# Mutating a nanobody against Enterococcus prebacteriocin

Target, prebacteriocin from Enterococcus: MSKEKVTLMMDQLSIAYADEQVAAISELQDMLLNAAQELEKTDDTGLVAANLTGKIAIYSLGHHNQVPIAVSTLYYQIKRDAEKYKGIAITAMMVPVWGIL

Starting nanobody binder, numbered sequentially: EVQLLESGGGEVQPGGSLRLSCAASGFTISDSGMSWYRQAPGKQREWVSTISSSGTTIYAESVKGRFTISRDNAKNTLYLQMSSLRAEDTAVYYCAKARTRLSIIGLIRGEPAYWGQGTLVTVKP

Modelled complex:
């Protein structure tokens, strides 16, 4: 069961990584690569999701709440695992505006 | 002793189609991410497509909609179906295997553990 979650998250990271807009932005490429390396090392989807959603939010705030669609898609794919790991709900006040779309 | 043997290359007219094969031995193809790369004369090798162990497929933008990666687990063989071929698709095509079960991003980055010998595809100008 945890093997299936790890495989799913790796596929989700890889799809986002291959996105043409992400490929043009080295900070996002590095962010996704680091997340994939953490996932390979730990097999811990909750930890990786918590770290990555935080980094995406910080990136978004520093870039006028704009991220490639592939990155916002990834954010919402993994946010439930991040919420479970942190023991808190990620609220609209903590989520960048683009996450409403 | 992982071995990857590509075949199916040849000459084709623009707009034509080819199917490349990669016979794998020394491992079970469905347990690993697999990729195709290509290298045109005088250029760096570039990533073309990846299929993950779960069967998820990912394509470079330059080939999306024209190429299809697939595998036949019973034959332990990877395929690349190429259609609507253009002169810029002329290259040596390589089959490649991921380093770990989870190294899909490594494949996209051009960092496989094993490469085949390659098969030449020539699209006539």

All structures and binding changes here are computed predictions, and none has been confirmed by measurement.

## 1. Position 105

Is mutating binder isoleucine 105 to histidine a predicted upgrade over the starting design, our first baseline?

Result: No, it is a large downgrade. In CDR3, Ile105 rests against target Leu13, Ser14, Tyr17 and Ala36, whereas the mutant cannot be placed reliably. This mostly nonpolar patch probably suits a polar ring poorly.

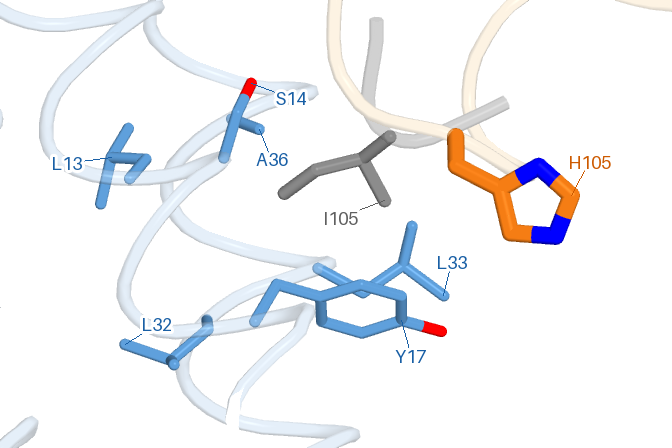
Isoleucine 105 (gray) to histidine (orange), with target residues including Leu13, Ser14 and Tyr17 in blue. Dashes in these pictures mark polar contacts in a single prediction; the description keeps to bonds found in a majority of the models.

## 2. Positions 98 and 112

Does mutating binder alanine 98 to glycine and proline 112 to alanine disrupt predicted association?

Result: No, association is strongly promoted, and this mutant becomes the baseline. Neither position touches the target steadily, before or after. Binder Ile104 gains contact with target Asp11, while binder Ser103 loses a backbone hydrogen bond to target Glu40 and binder Ile108 leaves target Ser14. CDR3 may settle differently, but neither mutation can be credited alone.

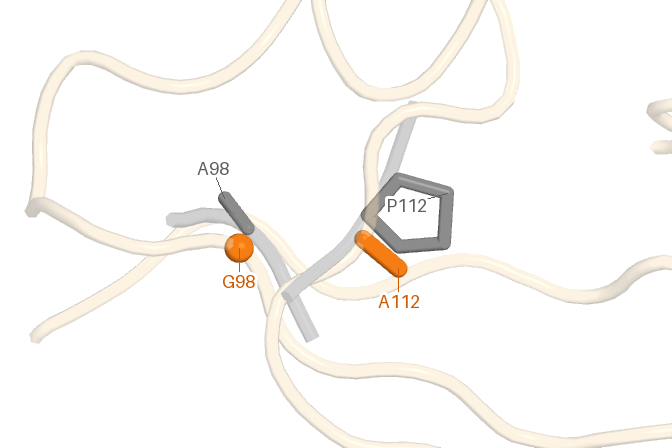
Alanine 98 to glycine and proline 112 to alanine, with no target residue close enough to show.

## 3. Position 56

Which is predicted to bind more tightly, the baseline or the mutant taking binder threonine 56 to arginine?

Result: The baseline, by far. In CDR2, Thr56 hydrogen-bonds to target Asp11 and touches target Ile15. Arginine still meets Asp11 but loses both interactions and forms no salt bridge, despite its complementary charge.

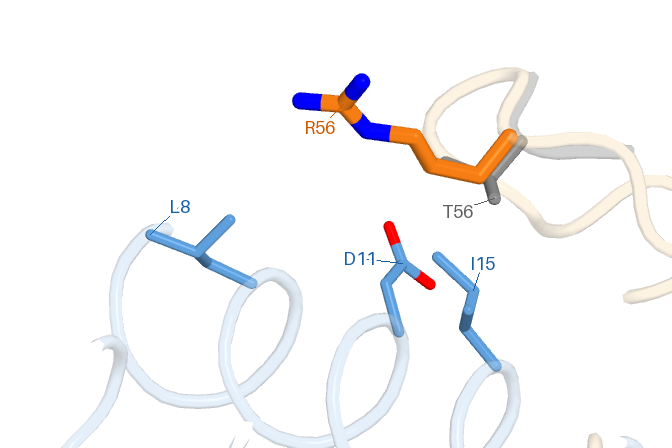
Threonine 56 to arginine, near target Leu8, Asp11 and Ile15.

## 4. Positions 56 and 105

Should mutating binder threonine 56 to serine together with isoleucine 105 to leucine be avoided?

Result: Yes, predicted binding drops sharply. Serine keeps the hydrogen bond to target Asp11 but, lacking a methyl group, misses Ile15. Leucine trades target Leu13 for Ala36. Either change in fit could be responsible.

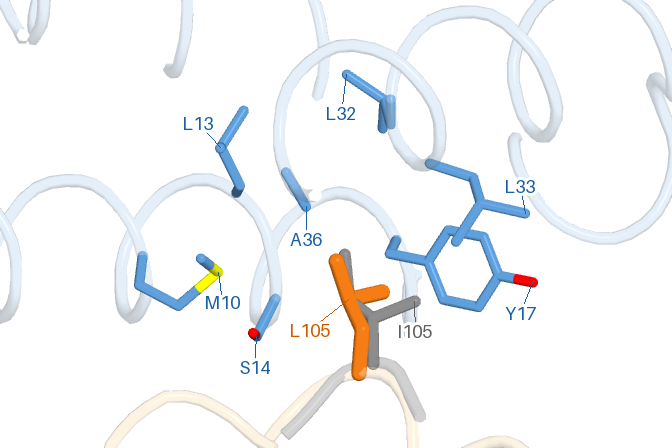
Isoleucine 105 to leucine, near target Leu13, Tyr17 and Ala36.

## 5. Position 102

Is mutating binder leucine 102 to isoleucine a predicted upgrade over the baseline?

Result: No, it is a large downgrade. Leu102 in CDR3 lies against target Val6, Met10 and Glu40, and isoleucine retains only Glu40. Branching nearer the backbone seems to keep it from the two hydrophobic partners.

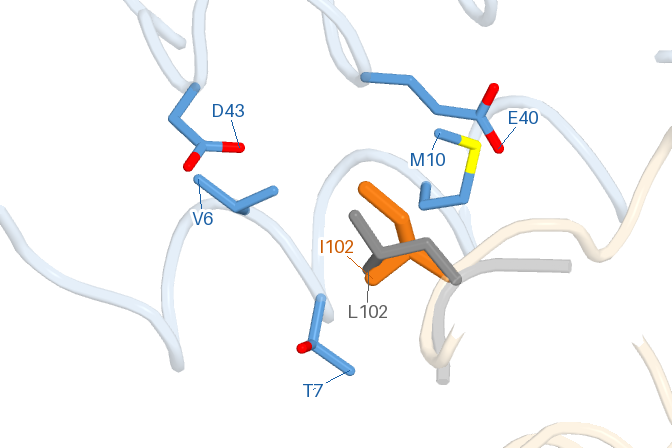
Leucine 102 to isoleucine, near target Val6, Met10 and Glu40.

## 6. Position 54

Does mutating binder serine 54 to proline disrupt predicted association?

Result: No, association is essentially unaffected, and the baseline stays. This CDR2 position exchanges a hydrogen bond to target Asp11 for contact with target Thr7, suggesting that the bond is replaceable.

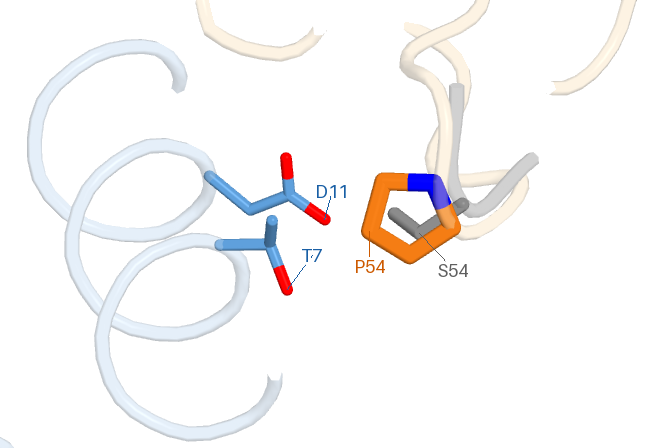
Serine 54 to proline, near target Thr7 and Asp11.

## 7. Position 52

Mutate binder serine 52 to histidine: is the mutant or the baseline expected to bind more tightly?

Result: The baseline, by a wide margin. Both side chains hydrogen-bond from CDR2 to target Asp11, and histidine also presses against it. The contacts do not clearly explain the drop, though crowding is possible.

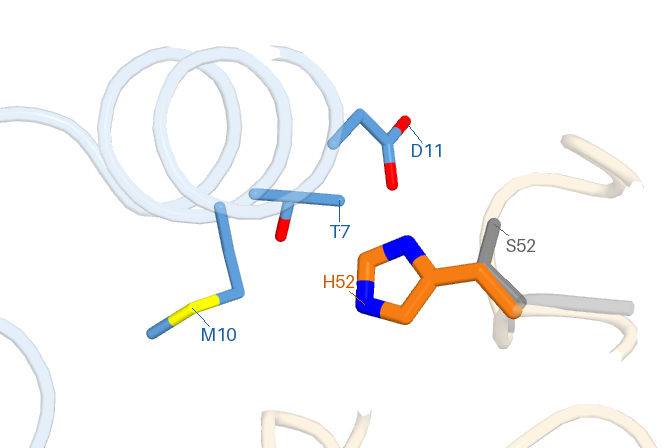
Serine 52 to histidine, near target Thr7, Met10 and Asp11.

## 8. Position 102

Should mutating binder leucine 102 to arginine be avoided?

Result: Yes, modelled binding falls steeply. Arginine keeps target Val6 and Met10, leaves Glu40 and forms a salt bridge with Asp43. That bridge apparently cannot make up for placing a long, charged side chain on a partly hydrophobic surface.

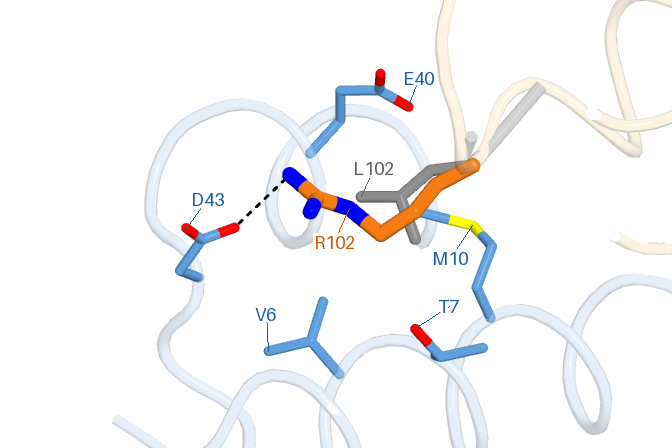
Leucine 102 to arginine, near target Val6, Met10 and Asp43.

## 9. Position 100

Is mutating binder threonine 100 to tyrosine an upgrade for predicted binding?

Result: No, it is a large downgrade. Thr100 in CDR3 hydrogen-bonds to target Glu40, which tyrosine only grazes. The ring probably carries its hydroxyl too far out to make the same bond.

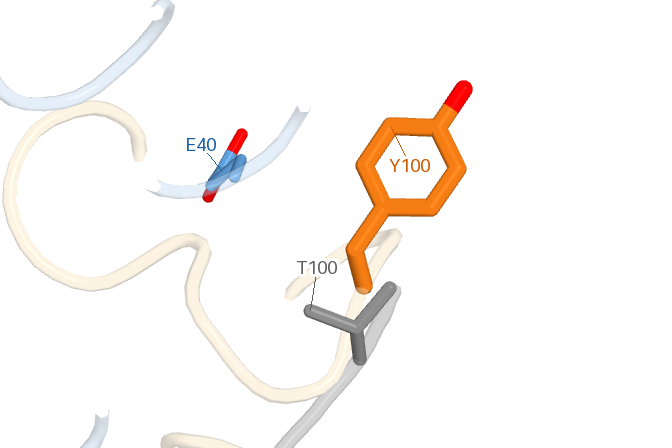
Threonine 100 to tyrosine, near target Glu40.

## 10. Position 54

Does mutating binder serine 54 to tyrosine disrupt predicted association?

Result: Yes, association is weakened. Like proline, tyrosine gives up the hydrogen bond to target Asp11 and meets target Thr7. Because proline is tolerated, bulk is a likelier cause than the missing bond.

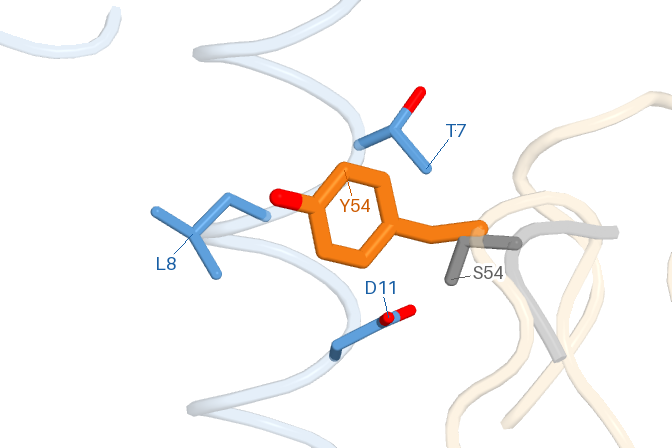
Serine 54 to tyrosine, near target Thr7, Leu8 and Asp11.

## 11. Positions 102 and 109

Which is predicted to bind more tightly, the baseline or the mutant taking binder leucine 102 to tryptophan and arginine 109 to glutamine?

Result: The baseline, by far. Tryptophan keeps leucine's partners and adds target Thr7. Glutamine, however, loses arginine's hydrogen bond to target Tyr17 and its packing against Tyr17 and Leu33. Binder Ile105 also slips off target Leu13. These losses may matter, but the mutations' effects cannot be separated.

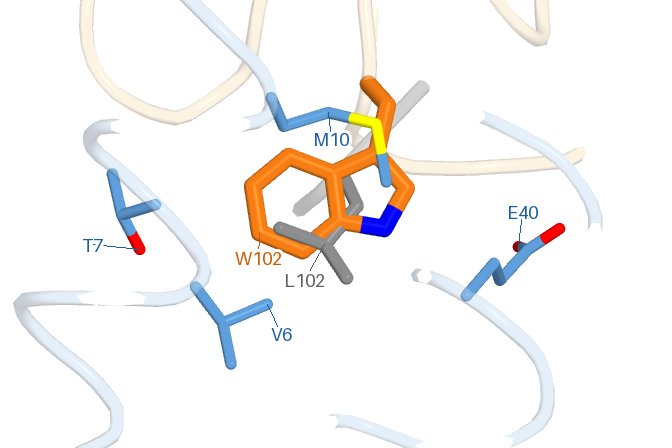
Leucine 102 to tryptophan, near target Val6, Thr7, Met10 and Glu40.

## 12. Positions 58 and 105

Should mutating binder isoleucine 58 to tyrosine along with isoleucine 105 to arginine be avoided?

Result: Yes, predicted binding drops greatly. In the baseline, Ile58 in CDR2 covers target Ser14 and Ile15, while Ile105 covers target Leu13, Ser14 and Tyr17. The mutant has no dependable bound arrangement, perhaps owing to added bulk, buried charge or both.

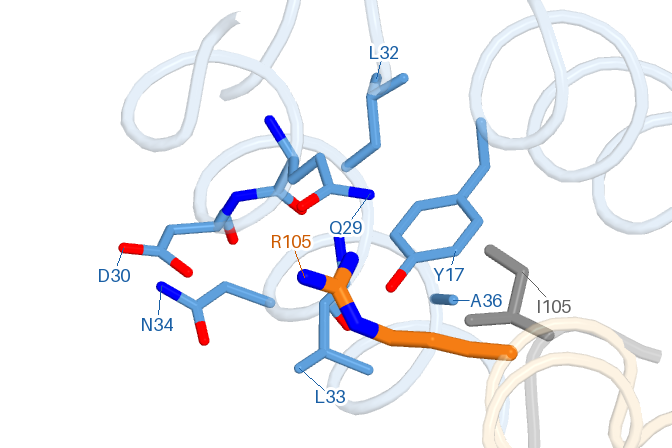
Isoleucine 105 to arginine, overlaid on the baseline's pose near target Tyr17, Leu33 and Ala36.

## 13. Position 102

Is mutating binder leucine 102 to histidine a predicted upgrade?

Result: No, it is a downgrade. Histidine retains target Val6 and Met10 and hydrogen-bonds to Thr7, but loses Glu40. The new bond seems insufficient to replace leucine's nonpolar fit.

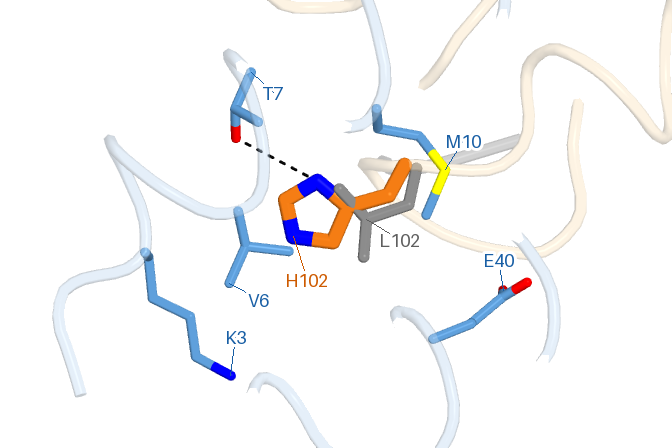
Leucine 102 to histidine, near target Val6, Thr7 and Met10.

## 14. Positions 101 and 105

Does mutating binder arginine 101 to threonine and isoleucine 105 to glutamine disrupt predicted association?

Result: Yes, severely, and the mutant's placement is uncertain. The pair removes an arginine that hydrogen-bonds to target Thr7 and makes the side chain facing target Leu13 and Tyr17 polar. Either could contribute.

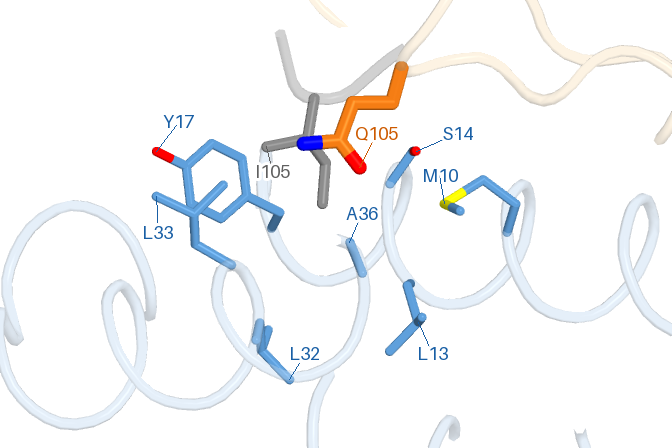
Isoleucine 105 to glutamine, near target Leu13, Ser14 and Tyr17.

## 15. Positions 102 and 105

Mutate binder leucine 102 to aspartate and isoleucine 105 to threonine: is the mutant or the baseline predicted to bind more tightly?

Result: The baseline, by a wide margin. No convincing complex emerges for the mutant. Two hydrophobic side chains become smaller and polar, and aspartate may also repel target Glu40.

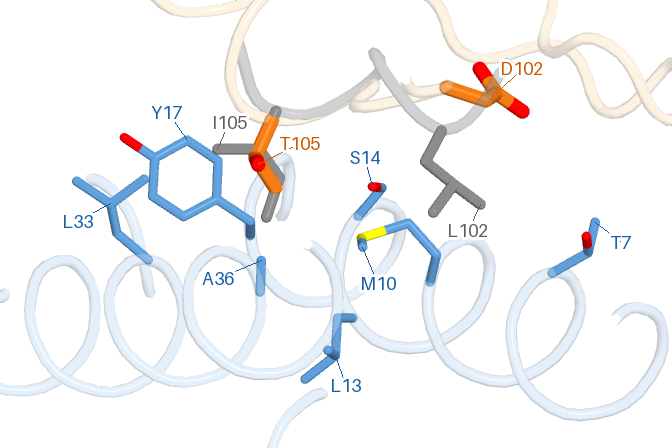
Leucine 102 to aspartate and isoleucine 105 to threonine, near target Met10, Leu13 and Tyr17.

## 16. Positions 58 and 104

Should mutating binder isoleucine 58 to leucine and isoleucine 104 to leucine be avoided?

Result: Not necessarily; the pair is predicted to be neutral, and the baseline stays. Binder Leu58 still meets target Ser14 and Ile15, and binder Leu104 still meets target Met10, Asp11 and Ser14. These sites appear to accept either branching pattern.

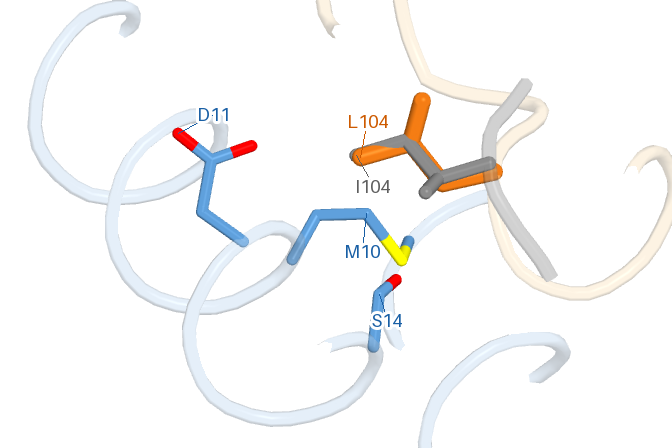
Isoleucine 104 to leucine, near target Met10, Asp11 and Ser14.

## 17. Positions 52 and 109

Is mutating binder serine 52 to asparagine with arginine 109 to tyrosine a predicted upgrade?

Result: No, it is a large downgrade. The original residues hydrogen-bond to target Asp11 and Tyr17, respectively. Their replacements can form hydrogen bonds too, but differ in reach and shape. Without a trustworthy model of the complex, the cause remains unclear.

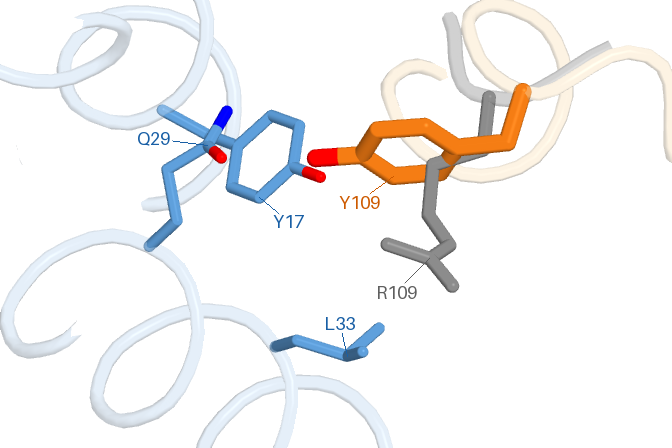
Arginine 109 to tyrosine, overlaid on the baseline's pose near target Tyr17, Gln29 and Leu33.

## 18. Position 106

Does mutating binder glycine 106 to alanine disrupt predicted association?

Result: No, association is promoted, and this mutant becomes the baseline. Neither residue touches the target consistently, and binder Ile104 loses target Met10 and Asp11, so contacts do not explain the gain. Alanine may steady CDR3 by restricting its backbone.

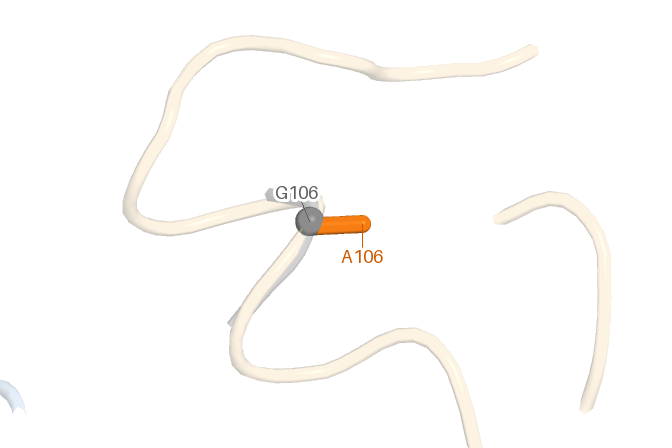
Glycine 106 to alanine, with no target residue close enough to show.

## What the predictions favor

The best design carries alanine 98 to glycine, glycine 106 to alanine and proline 112 to alanine, and is predicted to bind far better than the start.

Final binder: EVQLLESGGGEVQPGGSLRLSCAASGFTISDSGMSWYRQAPGKQREWVSTISSSGTTIYAESVKGRFTISRDNAKNTLYLQMSSLRAEDTAVYYCAKGRTRLSIIALIRGEAAYWGQGTLVTVKP

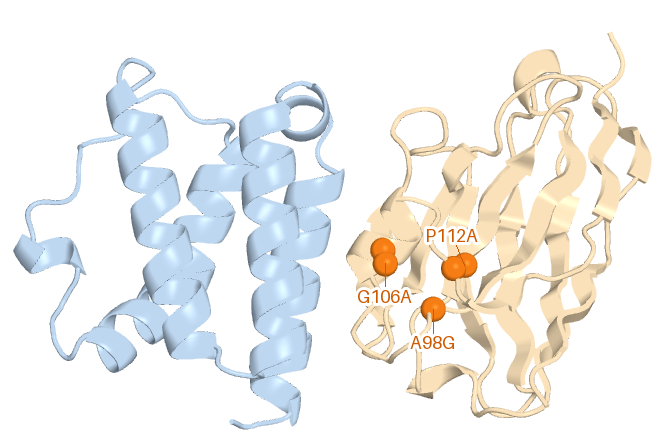
The final complex, with the target pale blue, the binder pale orange and the mutated side chains as orange spheres.

The predictions favor aliphatic side chains fitted closely to the target's helices: binder Leu102 against target Val6, Met10 and Glu40, and binder Ile105 against target Leu13, Ser14 and Tyr17. Binder positions 58 and 104 accept leucine in place of isoleucine, at least together.

Around target Asp11, they favor small hydroxyl side chains at binder Ser52 and Thr56, while position 54 also tolerates proline. They support keeping binder Thr100 near target Glu40 and binder Arg109 against target Tyr17 and Leu33, although the evidence for Arg109 comes only from double mutants.

They disfavor bulky residues at binder positions 52, 54, 56 and 100, polar or charged residues at 102 and 105, and even isoleucine at 102. The predicted gains come from keeping the contacting side chains and adjusting CDR3 positions that make no steady contact, plausibly by tuning the loop's shape.